# Nanobody swaps against a SnoaL-like protein

The target is a SnoaL-like domain-containing protein from Actinomycetes, and the sequence used may be just one domain of it.

Target sequence: MSEEIDLPAVLSELLFGDESTEPLETTLDRLITPTFVQRINGAVYDRVAYIPHVREMRQLVVGGGELTVLEQFSAGSTIAGRYLFRMVPAQGPGMTFESHLFARVEAGRIDRLVEVARQTEDGDFLSAS

The site combines a helical stretch (H53, E56, M57, Q59, L60), a strand surface (including I40, Y45, F97 and A117 to Q119) and loops carrying N41, V62 and P89 to Q91. The binder is a nanobody, with residues numbered sequentially along the chain.

Starting nanobody: DVQLVESGGGLVQPGGSLRLSCAASGDISGIYGMGWYRQAPGKQRELVATIILGVITNYADSVKGRFTISRDNAKNTVYLQMNSLRPEDTAVYYCNAGKTVSKELTYDYWGQGTLVTVSS

Predicted structure:
């Protein structure tokens, strides 16, 4: 069970990784399949589109980030969970997102993510005083 | 440097619709979120809607269910579809973008605004 994938660790590596230590494409080769698809809030990202999407997400955590597991369970090749992502940009207050997701795992890599995410603290993130 | 140009404002009757656009140009890499604010005469500027990473949206309570924010596939234009407009929606609408330049620098960019008037 734990030998297959540690989803919180994978998600942390995706979001909080640094391309200066490992190119993102190399990181993705280890963590997701060639047929990977993410569906989030109605948007769909295949592997090609996912690369720039991860780069966008990483911009939100240049000041720091934290993942908290609220709930998680597994059944077969599926891991389902609720997570808090605290993301701190270079300046200003942090942003917190709650994500509810289902991950399908194939051969130790994520093949599919289906998720809904919402910001849990309203923001002054675009209107820093 | 980033420039934001709004368009789509105008005069509309109550119950009508308008679609605002905001085009970002220049060095748009590092923009993580965009949004719309509005300012009515004599009032402070208020948040209307935001979109973060193209997928996470937030709305002021006064516009939920009537307004929809979205971003185009090229990631340089955001839209605000405004339906069921009310006289209270009359304001200058400003586009805003947040951009991270380095580990230590984040900038807010603002457009010049587009006027929306809802009047019979």
């Amino acid at each position: 069970m734990s030998e297959e994938i540690d989803l919180p660790a994978v998600l942390s590596e995706l979001l909080f990784g640094d391309e200066s230590t490992e190119p993102l494409e190399t990181t993705l080769d280890r963590l997701i399949t060639p047929t990977f698809v993410q569906r989030i809030n109605g948007a769909v990202y295949d592997r090609v589109a996912y690369i720039p999407h991860v780069r966008e997400m990483r911009q939100l955590v240049v000041g720091g980030g934290e993942l908290t597991v609220l709930e998680q369970f597994s059944a077969g090749s599926t891991i389902a969970g609720r997570y808090l992502f605290r993301m701190v940009p270079a300046q200003g207050p942090g942003m917190t997102f709650e994500s509810h997701l289902f991950a399908r795992v194939e051969a130790g890599r994520i093949d599919r993510l289906v998720e809904v995410a919402r910001q849990t603290e309203d923001g002054d993130f675009l209107s820093a005083s | 440097d980033v420039q934001l140009v709004e368009s789509g404002g105008g005069l509309v009757q109550p119950g009508g619709s308008l679609r605002l656009s905001c085009a970002a140009s220049g060095d748009i890499s590092g923009i993580y979120g965009m949004g719309w604010y509005r300012q009515a005469p004599g009032k402070q500027r208020e948040l209307v809607a935001t979109i973060i990473l193209g997928v996470i949206t937030n709305y002021a309570d006064s516009v939920k269910g009537r307004f929809t924010i979205s971003r185009d596939n090229a990631k340089n234009t955001v839209y605000l579809q405004m339906n069921s407009l009310r006289p209270e929606d009359t304001a200058v609408y400003y586009c805003n973008a947040g951009k991270t330049v380095s580990k230590e620098l984040t900038y807010d960019y603002w457009g010049q605004g587009t006027l929306v008037t809802v009047s019979s």

At the start, the binder's CDR2 supplies much of the interface: I52, V55 and I56 lie on the target's strands, and L53 meets the helix. Binder Y32 in CDR1 rests against target L60 and M95, T106 in CDR3 meets target Q91, and framework R71 and K75 form salt bridges with target E56. All structures and binding effects here are computed estimates that experiments would have to confirm.

## 1. Y107→E

Status of Y107→E: predicted affinity greatly improved over the starting design. Neither tyrosine nor glutamate at this CDR3 position keeps a lasting contact with the target. Elsewhere, binder N58 gains a hydrogen bond to target Q119, and binder T100 gains one to the backbone of target Q59. The benefit may therefore be indirect, with the smaller, charged side chain letting the loops settle differently. This design becomes the running best.

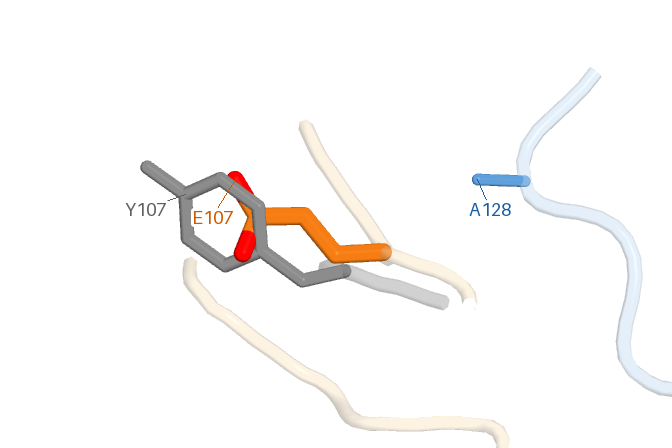
Y107→E near target A128, with the old side chain in gray, the new one in orange and the target in blue. In every panel, a dashed line is a polar contact in that particular model; the description keeps to bonds found in a majority of the models.

## 2. N58→K

Here N58→K lowers predicted binding. The CDR2 asparagine hydrogen-bonds to target Q119, whereas lysine only grazes that residue. A short amide can both donate and accept hydrogen bonds, which probably suits the glutamine better than a long, flexible amine does. N58 stays.

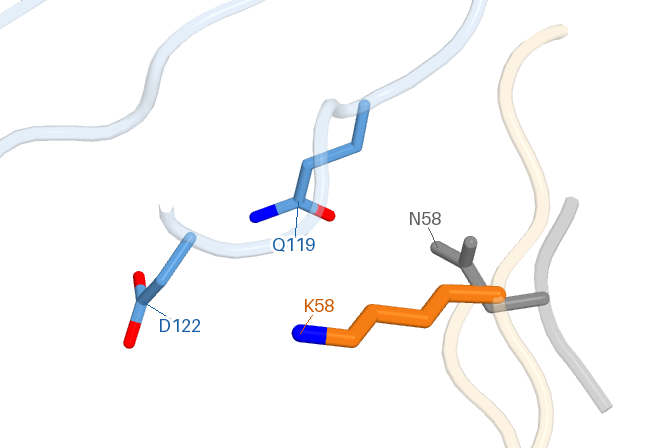
N58→K with target Q119 and D122.

## 3. M34→F/V55→P/E104→K

It seems that M34→F/V55→P/E104→K, when placed in the running best, is very unfavorable to predicted binding. In CDR1, phenylalanine loses the faint contact M34 has with target F125 and L126. In CDR2, proline keeps V55's contact with target I40 and its backbone hydrogen bond to N41, but trades Y45 for A43. The charge reversal in CDR3 leaves position 104 at the fringe of target A90 and Q91.

Binder Y32 also lets go of target P89 and M95, and new contacts by binder L53 and T106 apparently do not compensate. No single swap can be blamed, and none is kept.

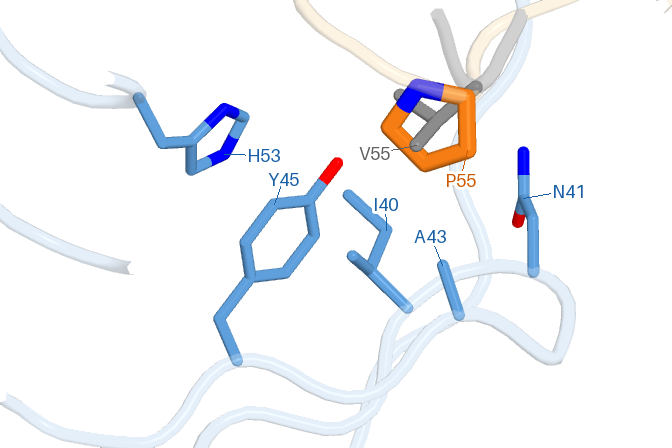
V55→P with target I40, N41, A43, Y45 and H53.

## 4. N58→V

Relative to the running best, N58→V is predicted to bind far worse. The complex no longer has a reliable modelled placement, so the new contacts cannot be read. Valine's side chain cannot form the hydrogen bond that asparagine makes to target Q119. Together with the lysine result, this suggests that the position needs a compact polar group. N58 stays again.

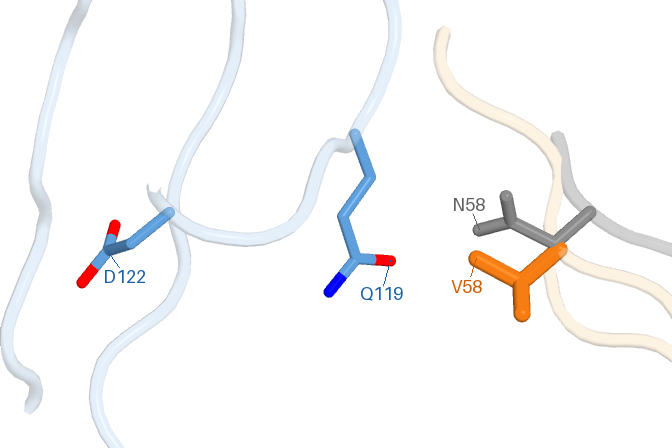
N58→V with target Q119 and D122.

## 5. T50→V/I56→L/L105→M

Benchmarked against the running best, the T50→V/I56→L/L105→M variant ranks far lower for predicted binding. In CDR2, position 50 gives up target F125 for a glancing contact with M95, and leucine at 56 keeps target F97 but loses R118. In CDR3, methionine loses L105's faint contact with target A90.

The binder shifts on the target. Its I52 and L53 find new partners, but its Y32 leaves target P89 and M95, and the salt bridge from R71 to target E56 breaks. Even conservative swaps, made together, can apparently unseat this interface. All three are dropped.

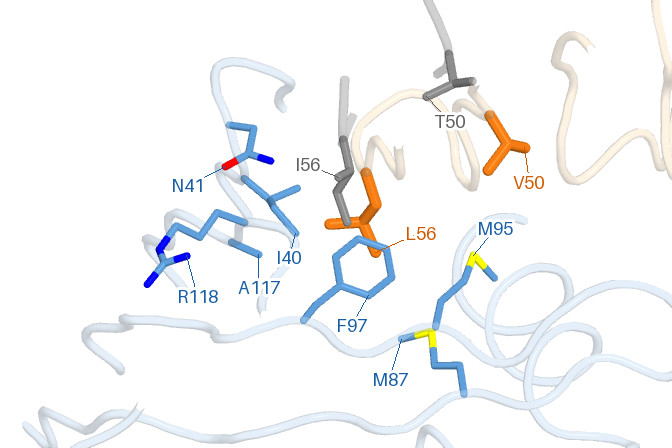
I56→L and T50→V with target residues including M95, F97, A117 and R118.

## 6. V55→F/N96→I/L105→M

Status of V55→F/N96→I/L105→M: predicted affinity sharply diminished versus the running best. No trustworthy docked arrangement emerges. Before the swaps, binder V55 sits against target I40 and Y45, N96 at the base of CDR3 meets target L126, and L105 skims target A90. A phenyl ring may be too bulky for valine's place, but the three effects cannot be separated. The running best stands.

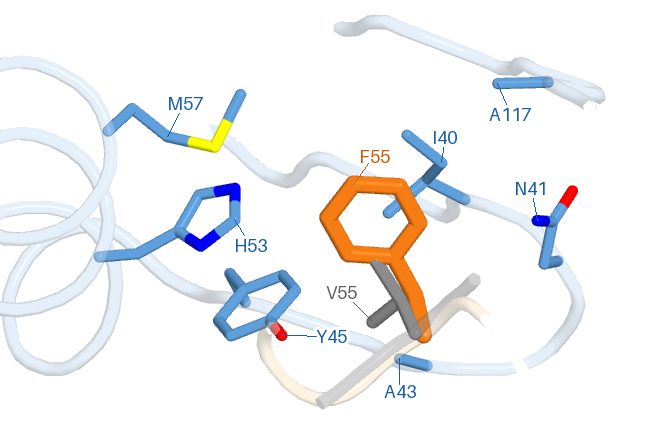
V55→F with target residues including I40, N41, Y45 and H53.

## 7. G30→A/G54→E/I56→L

Here G30→A/G54→E/I56→L greatly lowers predicted binding. The binder's position on the target becomes uncertain. In the running best, G30 in CDR1 brushes target Q59, G54 in CDR2 brushes target E56, and I56 lies against target F97 and R118. Glutamate at 54 could be repelled by E56, or could strain a turn that relies on glycine's flexibility. Neither idea is tested alone, and the swaps are discarded.

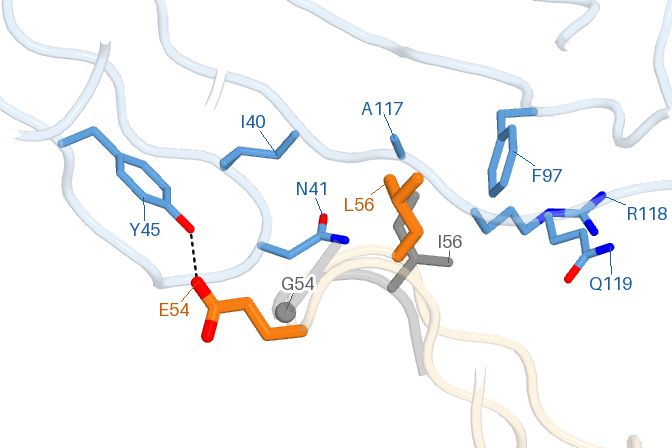
I56→L and G54→E with target residues including Y45, F97 and R118.

## 8. L53→G/G98→L/E104→D

It seems that L53→G/G98→L/E104→D, when placed in the running best, is favorable to predicted binding. Binder L53 leans on target E56, M57 and L60, while glycine makes only light contact in that area. In CDR3, leucine at 98 has no persistent partner, and aspartate at 104 stays at the edge of target A90 and Q91.

The gains appear at other binder residues: Y32 reaches target Q59, I52 reaches L60 and V55 reaches H53. Contacts with target M95, V62 and P89 are lost by binder Y32, K103 and T106, respectively. Removing the leucine at 53 may let its neighbors approach the helix, though that swap is not isolated. All three carry forward as the running best.

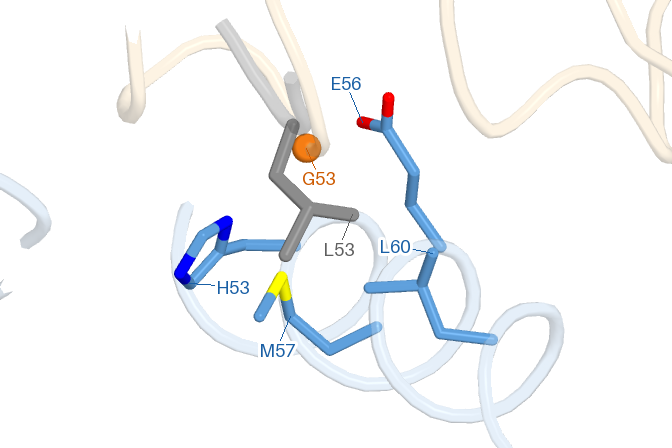
L53→G with target H53, E56, M57 and L60.

## 9. L98→K

Relative to the running best, L98→K is predicted to bind about the same. Neither side chain engages the target consistently, which probably explains why a hydrophobic and a charged residue serve equally well. L98 stays.

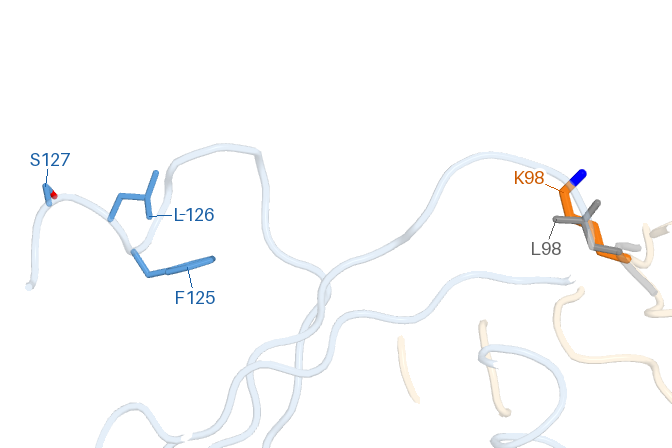
L98→K with target F125, L126 and S127.

## 10. G30→F/G33→A/L105→M

Benchmarked against the running best, the G30→F/G33→A/L105→M variant ranks higher for predicted binding. Phenylalanine at 30 rests against target Q59, which glycine only brushes. Position 33 in CDR1 still has no regular partner, and position 105 remains peripheral to target A90 and Q91. Binder T100 now hydrogen-bonds to the side chain of Q59 instead of its backbone, and loses its close fit against Q59 and V62.

An aromatic ring covering the glutamine is a plausible source of the gain, but the credit belongs to the set. L105→M also appears in designs 5 and 6, so their losses do not rule it out. This design becomes the running best.

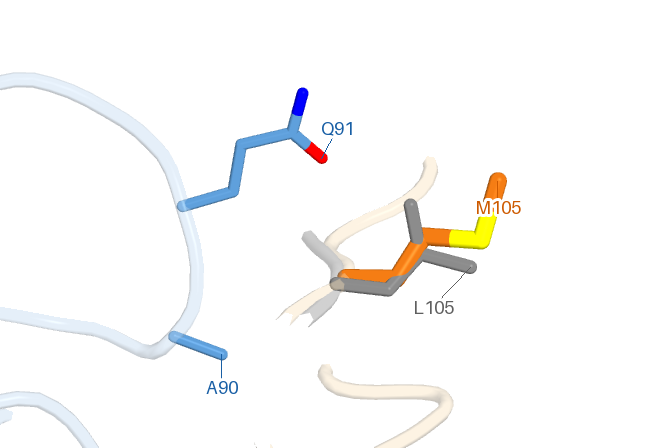
L105→M with target A90 and Q91.

## 11. G54→S/T100→V/S102→D

Status of G54→S/T100→V/S102→D: predicted affinity greatly diminished versus the running best. The modelled complex is too uncertain to interpret. Beforehand, binder G54 lies near target Y45 and E56, T100 hydrogen-bonds to target Q59, and S102 in CDR3 skims target A90. Valine resembles threonine in shape but lacks the hydroxyl for that bond. Restricting the backbone at 54 or adding charge at 102 could also contribute. None is kept.

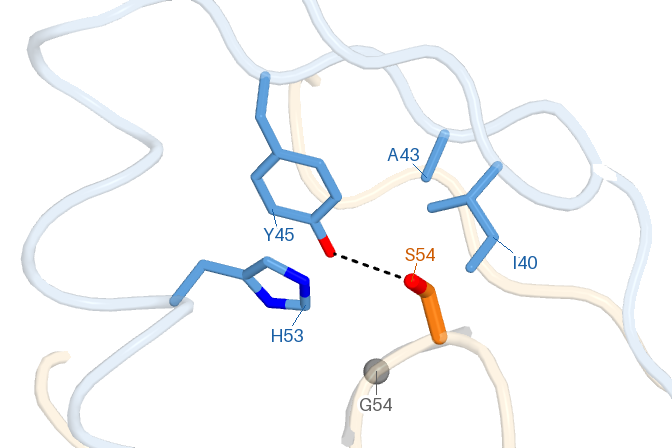
G54→S with target I40, A43, Y45 and H53.

## 12. T106→V

Here T106→V keeps predicted binding roughly steady. Threonine hydrogen-bonds to target Q91 through its own backbone and also bonds to the backbone of Q91. Valine keeps the first interaction, loses the second and nestles against target A90 and Q91. The hydroxyl seems dispensable, perhaps offset by the added nonpolar contact. T106 stays.

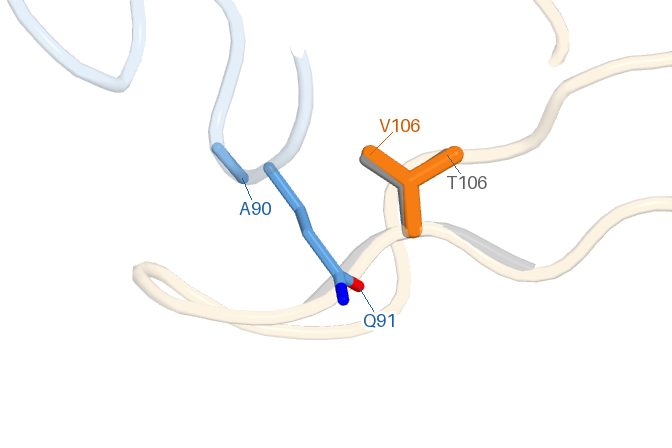
T106→V with target A90 and Q91.

## 13. T106→R

It seems that T106→R, when placed in the running best, is inconsequential for predicted binding. Arginine also keeps the backbone hydrogen bond to target Q91 and lies alongside that residue, while binder T100 regains close contact with target Q59 and V62. With three unlike side chains faring similarly, the backbone probably does the main work at 106. The running best is unchanged.

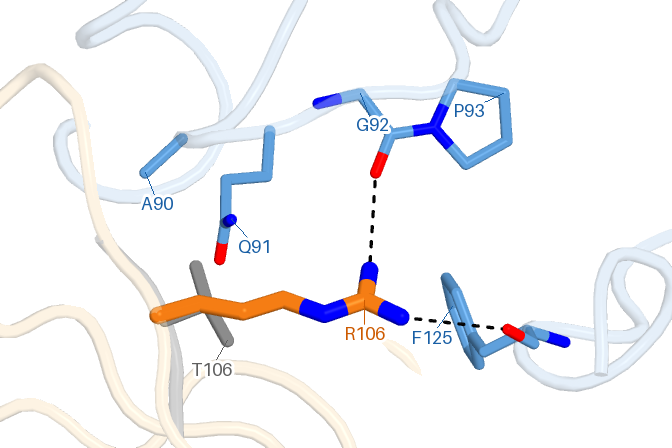
T106→R with target A90, Q91, G92, P93 and F125.

## 14. I31→S/Y32→W/S102→D

Relative to the running best, I31→S/Y32→W/S102→D is predicted to bind far worse. No dependable binding geometry results. Binder I31 in CDR1 and S102 have only marginal contacts, with target E56 and A90 respectively, whereas Y32 fits among target Q59, L60 and P89. Tryptophan may be too large for that space, but S102→D, shared with design 11, is also a suspect. The swaps are dropped.

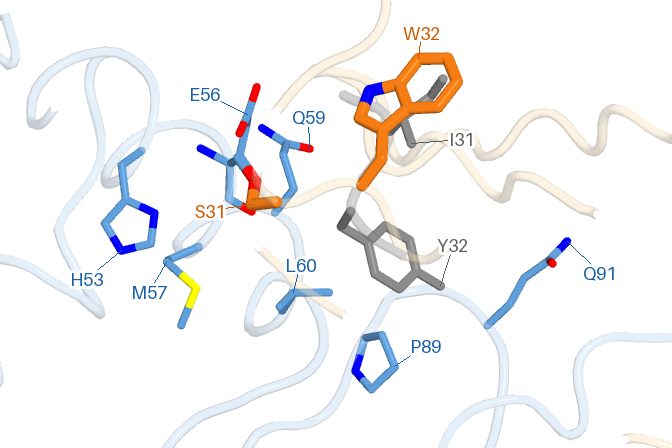
Y32→W and I31→S with target residues including E56, Q59, L60 and P89.

## 15. F30→Y/I56→V/T100→R

Benchmarked against the running best, the F30→Y/I56→V/T100→R variant ranks far lower for predicted binding. Tyrosine at 30 still meets target Q59, and valine at 56 keeps target F97, A117, R118 and Q119. Arginine at 100 bonds to the backbone of Q59 instead of its side chain and lies against Q59 and V62.

The clearer losses are elsewhere: binder Y32 leaves target P89, and binder T106 loses its hydrogen bonds with target Q91. The long arginine may push CDR3 off that target loop, although any of the swaps could be responsible. None carries forward.

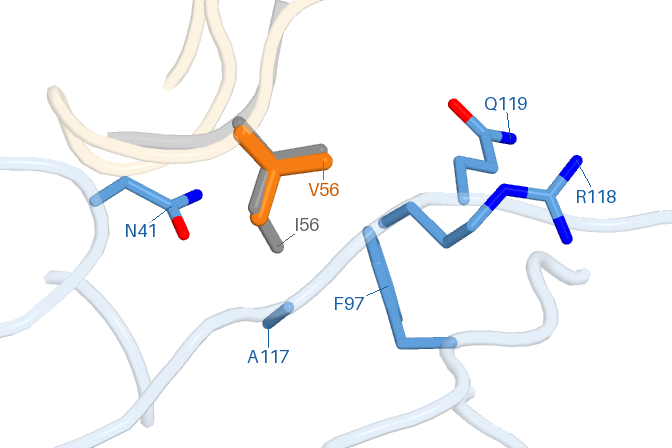
I56→V with target N41, F97, A117, R118 and Q119.

## The best design

Design 10 is the overall best and is predicted to bind far better than the start, with a confidently modelled interface. It carries G30→F/G33→A/L53→G/G98→L/E104→D/L105→M/Y107→E.

Final nanobody: DVQLVESGGGLVQPGGSLRLSCAASGDISFIYAMGWYRQAPGKQRELVATIIGGVITNYADSVKGRFTISRDNAKNTVYLQMNSLRPEDTAVYYCNALKTVSKDMTEDYWGQGTLVTVSS

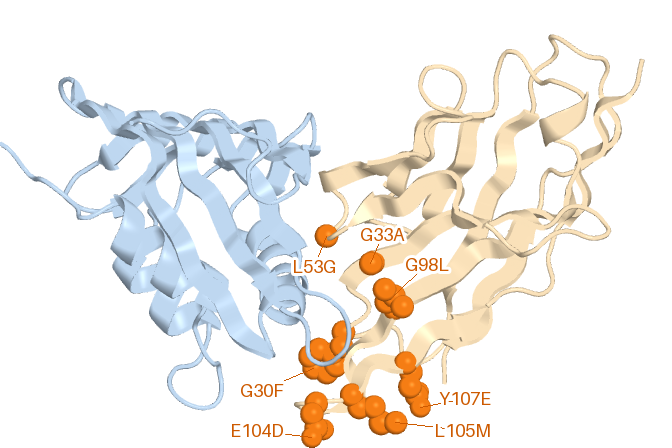
The final complex, with the target in pale blue, the binder in pale orange and side chains that differ from the start as orange spheres.

## What this target wants

The predictions favor medium-sized aliphatic side chains in CDR2: I52 against target L60 and F97, V55 against I40, Y45 and H53, and I56 against F97 and A117 to Q119. They also favor aromatic F30 and Y32 along the target helix and glycine at 53, though these are never tested singly.

Polar contacts surround this core. The short amide of binder N58, paired with target Q119, has the most direct support. The best design also links binder T100's hydroxyl to target Q59, R71's positive charge to E56, and the backbones of V55 and T106 to N41 and Q91. Glutamate is strongly favored over tyrosine at 107 despite lacking a lasting target contact, while 98 and 106 tolerate varied side chains.

The predictions argue against lysine or valine at 58. They also suggest caution in replacing binder Y32, G54, V55, I56, T100 or S102, since every design that does so fares far worse, although always with other swaps present.